The starting design was a 90-residue minibinder that laid two helices against its target, a DUF551 domain-containing protein from Burkholderia.

Target sequence: MRTERELFEQWWFRDTPSEYRADVVNQVRDQDGYVRGTRVAAAWDGWQGARKSQNWIRTSQHCPTRLDADQALNVLAWTHGGFAVVARFDDVANAQSGYTHWIPLPSAPEN

Starting design: SDDLSDEERVEIAADKLFDLVDAARRTNDTDPAAIDRVKEIIARFLEHLFERGGLPHPERKLAKMREQDLDGAERALEDILILLREQLRQ

Predicted structure:
Amino acid sequence: MRTERELFEQWWFRDTPSEYRADVVNQVRDQDGYVRGTRVAAAWDGWQGARKSQNWIRTSQHCPTRLDADQALNVLAWTHGGFAVVARFDDVANAQSGYTHWIPLPSAPEN
Amino acid sequence: SDDLSDEERVEIAADKLFDLVDAARRTNDTDPAAIDRVKEIIARFLEHLFERGGLPHPERKLAKMREQDLDGAERALEDILILLREQLRQ
């Protein structure tokens, strides 16, 4: 299972050659964050802020129910691959389905 | 497949390279072995960028960077990046 930190690092260092990516990451990590004043530290703060502003709900904390889903039984789900998809609430509630977070879908636009 | 130009790779990589310098400076880097490790990681990253651009390694400039303290290594990194950008334009 991939942590939020691991997902962020996969994204931020995607351009770093794999041969020494671990060395690069290890040089900038500090405890549960990154060395203060680095660009990666600022990017991590932005990553976490963007996640908070979307009010994503971790499946490990709270699974969606039918009441959270739209009429097609869907929610917006975040995959281990680092992107969002529309998925059935019961698939998202299944721990083996590869979803880490979810939110209700936005209401349909007004006419 | 990877659609980034060599010039784009250099600019994205520069952020990581200067982060390595900045992190070493902030962790109270008085250990010569730790500084040498950081300089070696930077040198390997730079060699990769030159190879990807089809360019020979700038061996003299890399050797000079390895001889410097951290501040001197940062200046050498800046100079090597300038060289890389100029050579990629040609």

On the binder's first helix, Asp15 and Asp19 formed salt bridges with target Arg39, and Lys16 formed one with target Asp15. Further along, binder Leu20, Ala23 and Arg26 covered a patch that included the target's Val24, Val28 and Val35. The second helix rested mainly on target Pro17, Tyr20, Asp23 and Gln27. All structures and effects described here were computed, and none was measured.

## Position 45: glutamate

Glutamate in place of the binder's Phe45 made a poorer predicted binder. The phenylalanine, on the second helix, had lain against target Thr16, Pro17 and Tyr20, whereas the variant could not be placed with confidence. A carboxylate is costly to strip of water, and this largely nonpolar surface probably offered little in return.

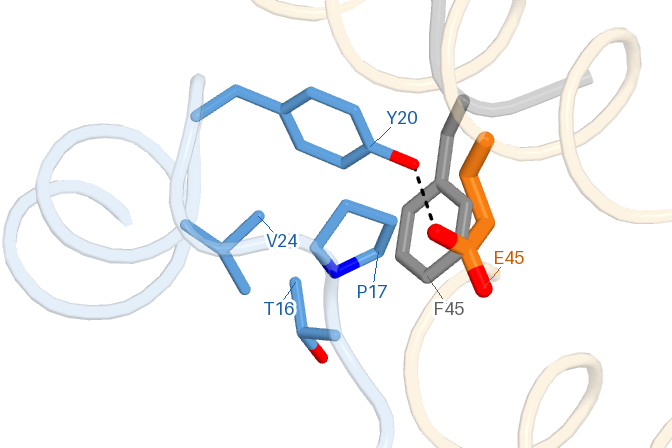
Glutamate in place of Phe45 near target Thr16, Pro17 and Tyr20, with the old side chain gray, the new one orange and target residues blue. In every panel, a dashed line is a polar contact in that particular model; only those that persist from model to model count as bonds in the text.

## Position 37: lysine

With lysine in place of Arg37 on the binder's second helix, predicted binding was essentially unchanged. The arginine had made no consistent contact, and the lysine only grazed target Asp23 and Gln27, as might be expected at the rim of an interface. The starting design was retained.

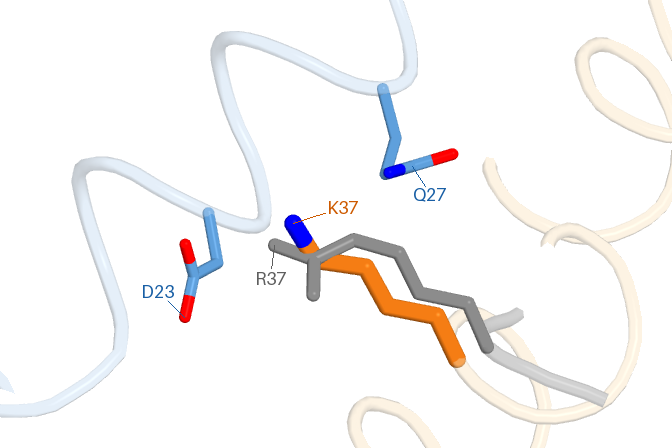
Lysine in place of Arg37, with target Asp23 and Gln27.

## Positions 13, 44 and 45

A variant with glycine in place of Ala13, isoleucine in place of Arg44 and leucine in place of Phe45 was disfavored by the calculation. Binder Ala13 had brushed target Asp15, while Arg44 and Phe45 had both leaned on target Tyr20. No reliable pose emerged. Glycine tends to destabilize helices, but the loss could not be assigned to any one mutation.

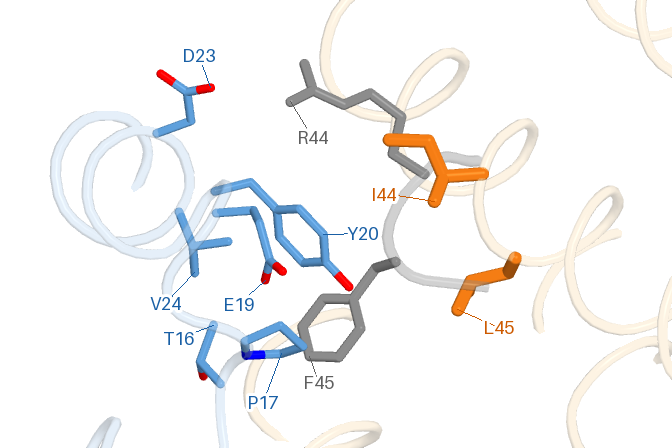
Isoleucine in place of Arg44 and leucine in place of Phe45, overlaid on the earlier pose near target Pro17 and Tyr20.

## Position 45: lysine

Lysine in place of binder Phe45 greatly reduced predicted binding. The ring's packing against target Thr16, Pro17 and Tyr20 gave way to an uncertain placement. Since both signs of charge had now fared badly, the likely difficulty was burying a charged group here at all.

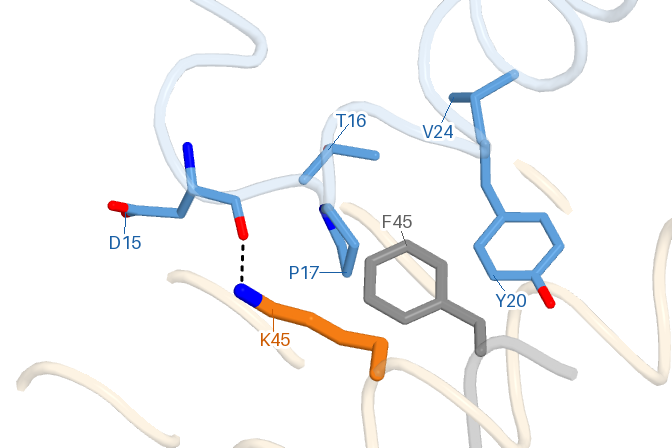
Lysine in place of Phe45, with target Thr16, Pro17 and Tyr20.

## Position 23: valine

Valine in place of Ala23, on the binder's first helix, was predicted to impair binding. The alanine's methyl group had fitted against target Val28 and Val35, and the variant had no dependable pose. Valine branches right beside the backbone, which may have crowded this close approach.

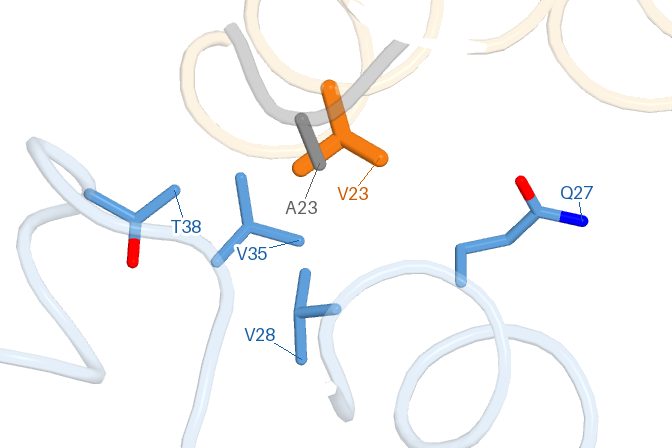
Valine in place of Ala23, with target Val28 and Val35.

## Position 23: isoleucine

Predicted binding was much weaker with isoleucine in place of binder Ala23. Again no trustworthy arrangement replaced the fit against target Val28 and Val35. Isoleucine matches those neighbors in hydrophobicity, so its greater bulk and branching were the more plausible problem.

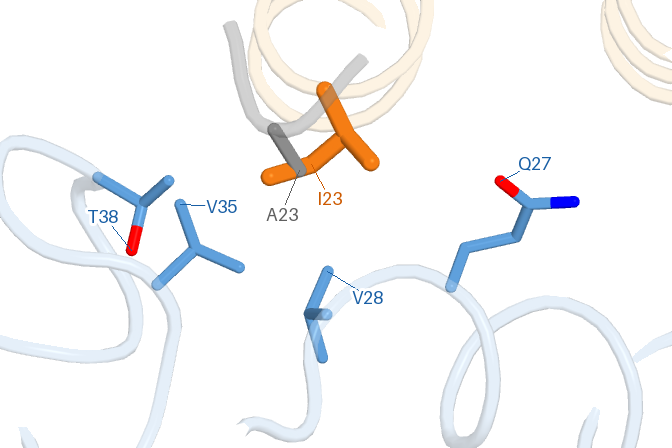
Isoleucine in place of Ala23, with target Val28 and Val35.

## Positions 16, 22 and 45

Tyrosine in place of Lys16, lysine in place of Asp22 and valine in place of Phe45 together gave a poorer predicted binder, whose position on the target was unresolved. Binder Lys16 had paired with target Asp15, lain along Trp12 and Phe13, and hydrogen-bonded to the Trp12 backbone. Tyrosine could not supply that charge, lysine at 22 risked repelling target Arg39, and valine offered less surface than phenylalanine. Any of these could have contributed.

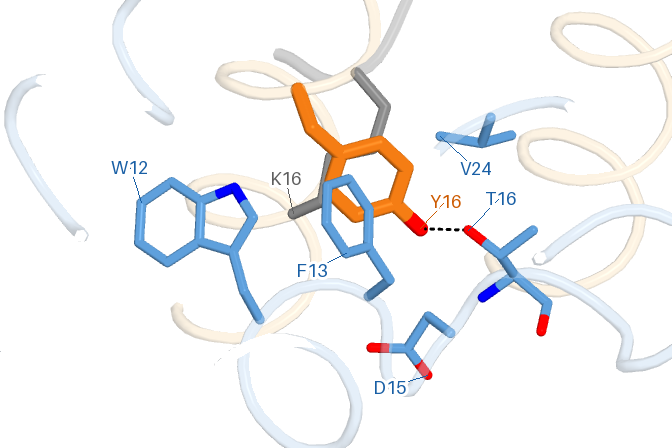
Tyrosine in place of Lys16, with target Trp12, Phe13 and Asp15.

## Positions 12, 13 and 44

The calculation disfavored a combination of valine in place of Ile12, valine in place of Ala13 and histidine in place of Arg44. Binder Ile12 and, faintly, Ala13 had touched target Asp15, and Arg44 had rested on target Tyr20. Adjacent valines may have strained the first helix, but without a credible pose the cause remained open.

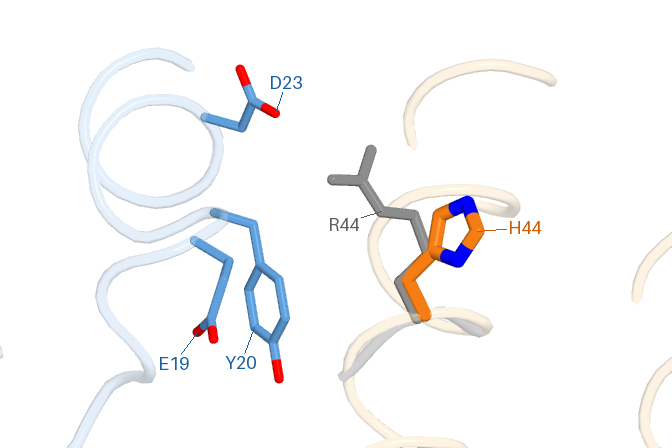
Histidine in place of Arg44, overlaid on the earlier pose near target Glu19, Tyr20 and Asp23.

## Position 45: leucine

Leucine in place of binder Phe45, this time alone, improved predicted binding and gave the best design so far. It kept the contacts with target Pro17 and Tyr20 and gave up Thr16, while binder Thr27 gained a contact with target Val35. A smaller, still hydrophobic side chain may have let the helices settle more closely. The earlier loss with this leucine therefore probably arose from the accompanying mutations at 13 and 44.

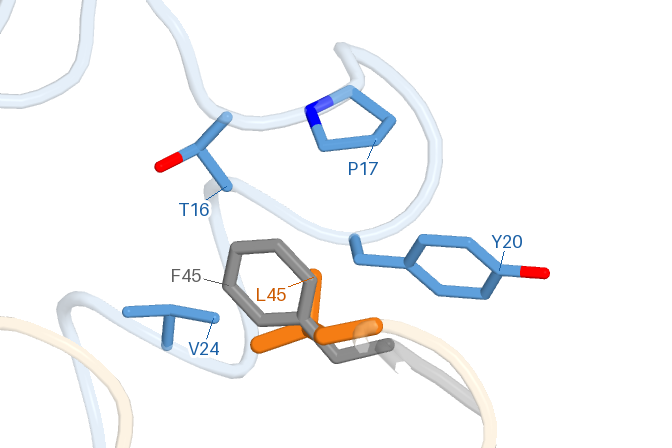
Leucine in place of Phe45, with target Thr16, Pro17 and Tyr20.

## Position 4: phenylalanine

Phenylalanine in place of binder Leu4 made no appreciable difference to predicted binding and was not kept. Neither side chain, in the loop preceding the first helix, engaged the target consistently, so the added ring apparently had nothing to act on.

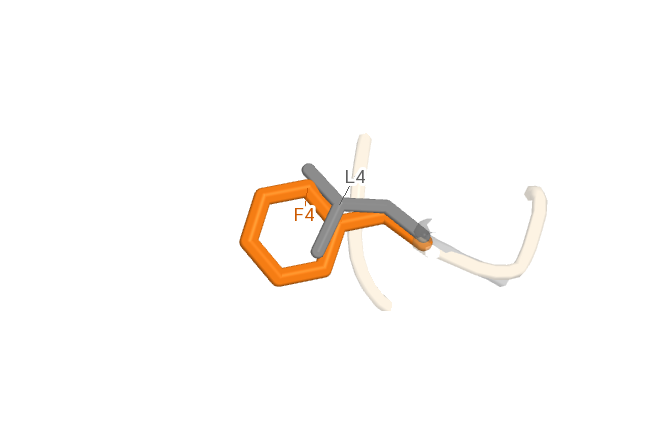
Phenylalanine in place of Leu4, with no target residue near enough to be drawn.

## Positions 2, 26 and 44

Proline in place of Asp2, valine in place of Arg26 and lysine in place of Arg44 produced a better predicted binder, and all three were carried forward. Binder Arg26 had touched target Val35 and Arg36 and hydrogen-bonded to the Arg36 backbone, but it also brought two positive charges together. Valine kept only the Val35 contact, and relief of repulsion may have outweighed the lost bond. Binder Lys44 still lay on target Tyr20, and position 2 stayed clear of the interface. No variant separated the three effects.

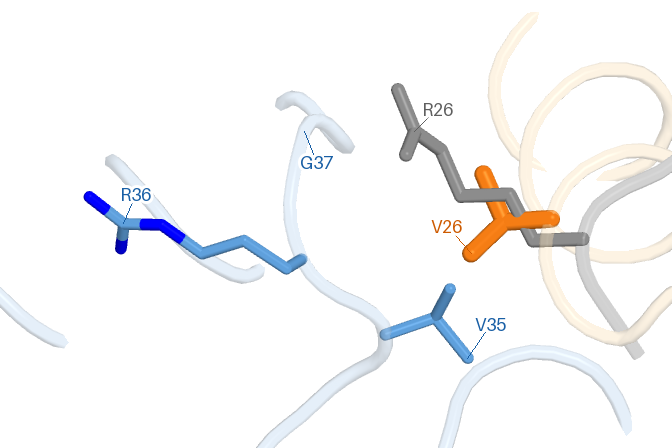
Valine in place of Arg26, with target Val35, Arg36 and Gly37.

## Position 23: threonine

Threonine in place of binder Ala23 was strongly disfavored by the calculation. The alanine had nestled against target Val28 and Val35, but this variant's pose was uncertain. Threonine shares the branching of valine and isoleucine and adds a hydroxyl beside nonpolar neighbors. All three results suggested a space too tight for such shapes.

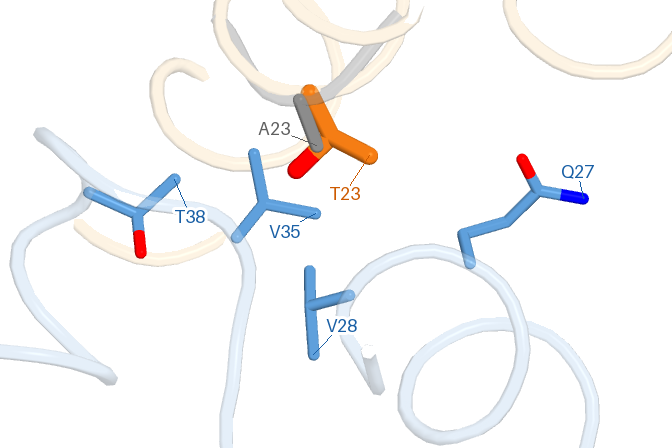
Threonine in place of Ala23, with target Val28 and Val35.

## Positions 16, 41 and 45

With valine in place of Lys16, valine in place of Ile41 and methionine in place of Leu45, predicted binding stayed about level, and the variant was set aside. The pose nevertheless shifted. Binder Val16 still touched target Trp12 and Phe13 but lost the backbone hydrogen bond. Binder position 41 moved from target Asp23 and Gln27 to Tyr20, and Met45 met target Thr16 and Pro17.

Elsewhere, binder Leu20 left target Val24, and binder Ala23 left Val28 and Val35. Binder Leu4 and Arg9 reached target Arg14, the latter despite their like charges. Gains and losses seemingly cancelled.

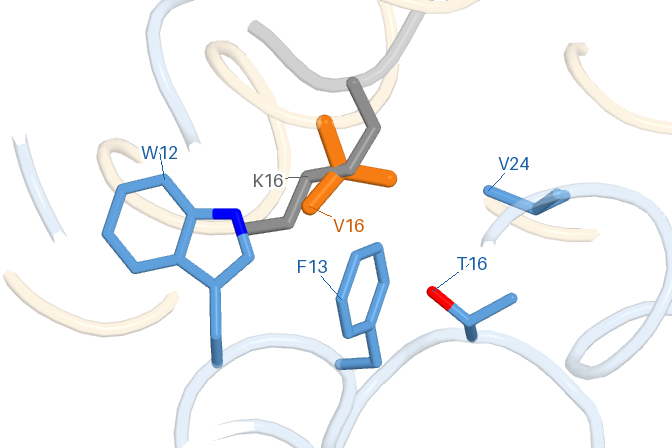
Valine in place of Lys16, with target Trp12 and Phe13.

## Position 26: tryptophan

Tryptophan in place of binder Val26 weakened predicted binding. Both residues touched only target Val35, so the contacts did not explain the loss, although the large ring evidently found no additional partner.

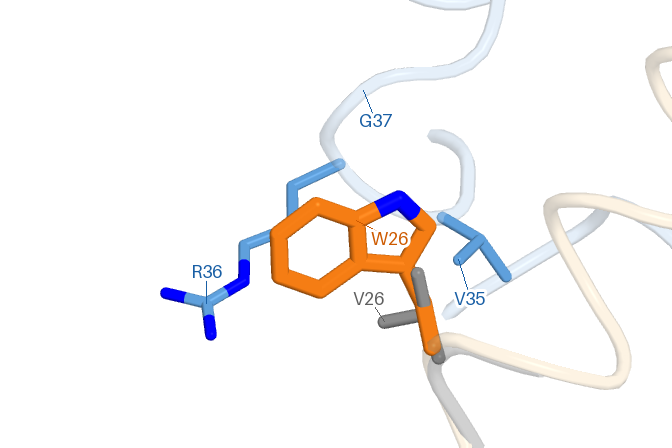
Tryptophan in place of Val26, with target Val35, Arg36 and Gly37.

## Position 12: leucine

Leucine in place of Ile12, on the binder's first helix, was favored by the calculation and was adopted. In the best design so far, the isoleucine had only skimmed target Asp15, whereas leucine lay against both Arg14 and Asp15. The backbone of binder Ala13 gained a hydrogen bond to that aspartate, and binder Lys16 recovered its salt bridge with it. Moving the branch one carbon outward probably helped the helix seat against this target loop.

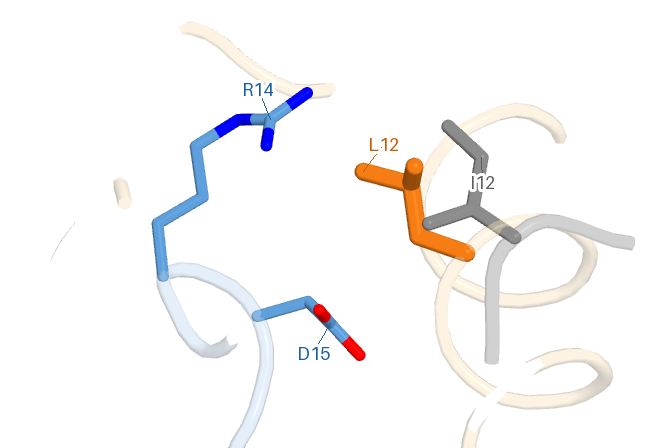
Leucine in place of Ile12, with target Arg14 and Asp15.

## Position 41: leucine

Predicted binding held roughly steady with leucine in place of Ile41 on the binder's second helix, and isoleucine was retained. Leucine kept the contact with target Asp23 but exchanged Gln27 for Tyr20 and Val24, apparently an even trade.

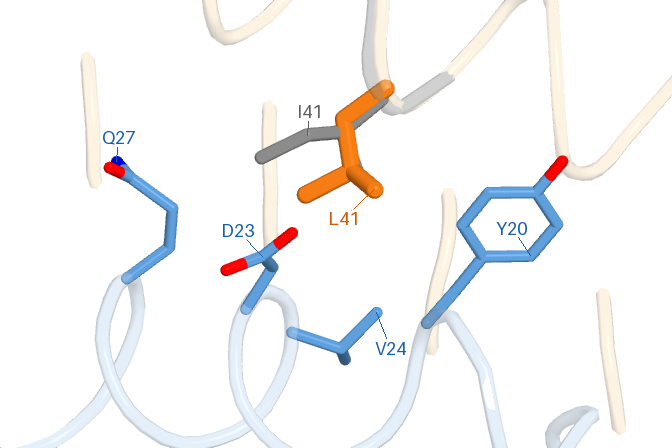
Leucine in place of Ile41, with target Tyr20, Asp23, Val24 and Gln27.

## The resulting design

The best design overall carried Pro2, Leu12, Val26, Lys44 and Leu45. It was a far better predicted binder than the starting design, and its interface was modelled with confidence.

Final sequence: SPDLSDEERVELAADKLFDLVDAARVTNDTDPAAIDRVKEIIAKLLEHLFERGGLPHPERKLAKMREQDLDGAERALEDILILLREQLRQ

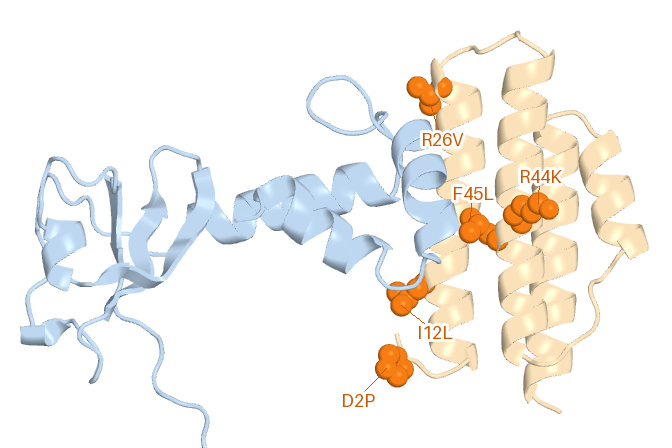
The final complex, with the target pale blue, the binder pale orange and the side chains that differ from the start as orange spheres.

The predictions favored a binder with charged anchors beside compact hydrophobic packing. Binder Asp15, Asp19 and Asp22 formed salt bridges with target Arg39, and Asp19 also hydrogen-bonded to the backbone of Arg39 and Val40, although none of these residues was varied alone. At the target's Arg14–Asp15 loop, leucine was preferred at binder position 12, with Lys16 supplying a complementary charge.

The target's valine patch was covered by binder Leu20, a small alanine at 23 and valine at 26. Around target Tyr20, the calculation favored leucine at binder position 45, flanked by Lys44 and His48, and accepted either isoleucine or leucine at 41. The predictions argued against a charge at 45, branched side chains at 23, tryptophan at 26 and, more tentatively, a positive charge facing target Arg36.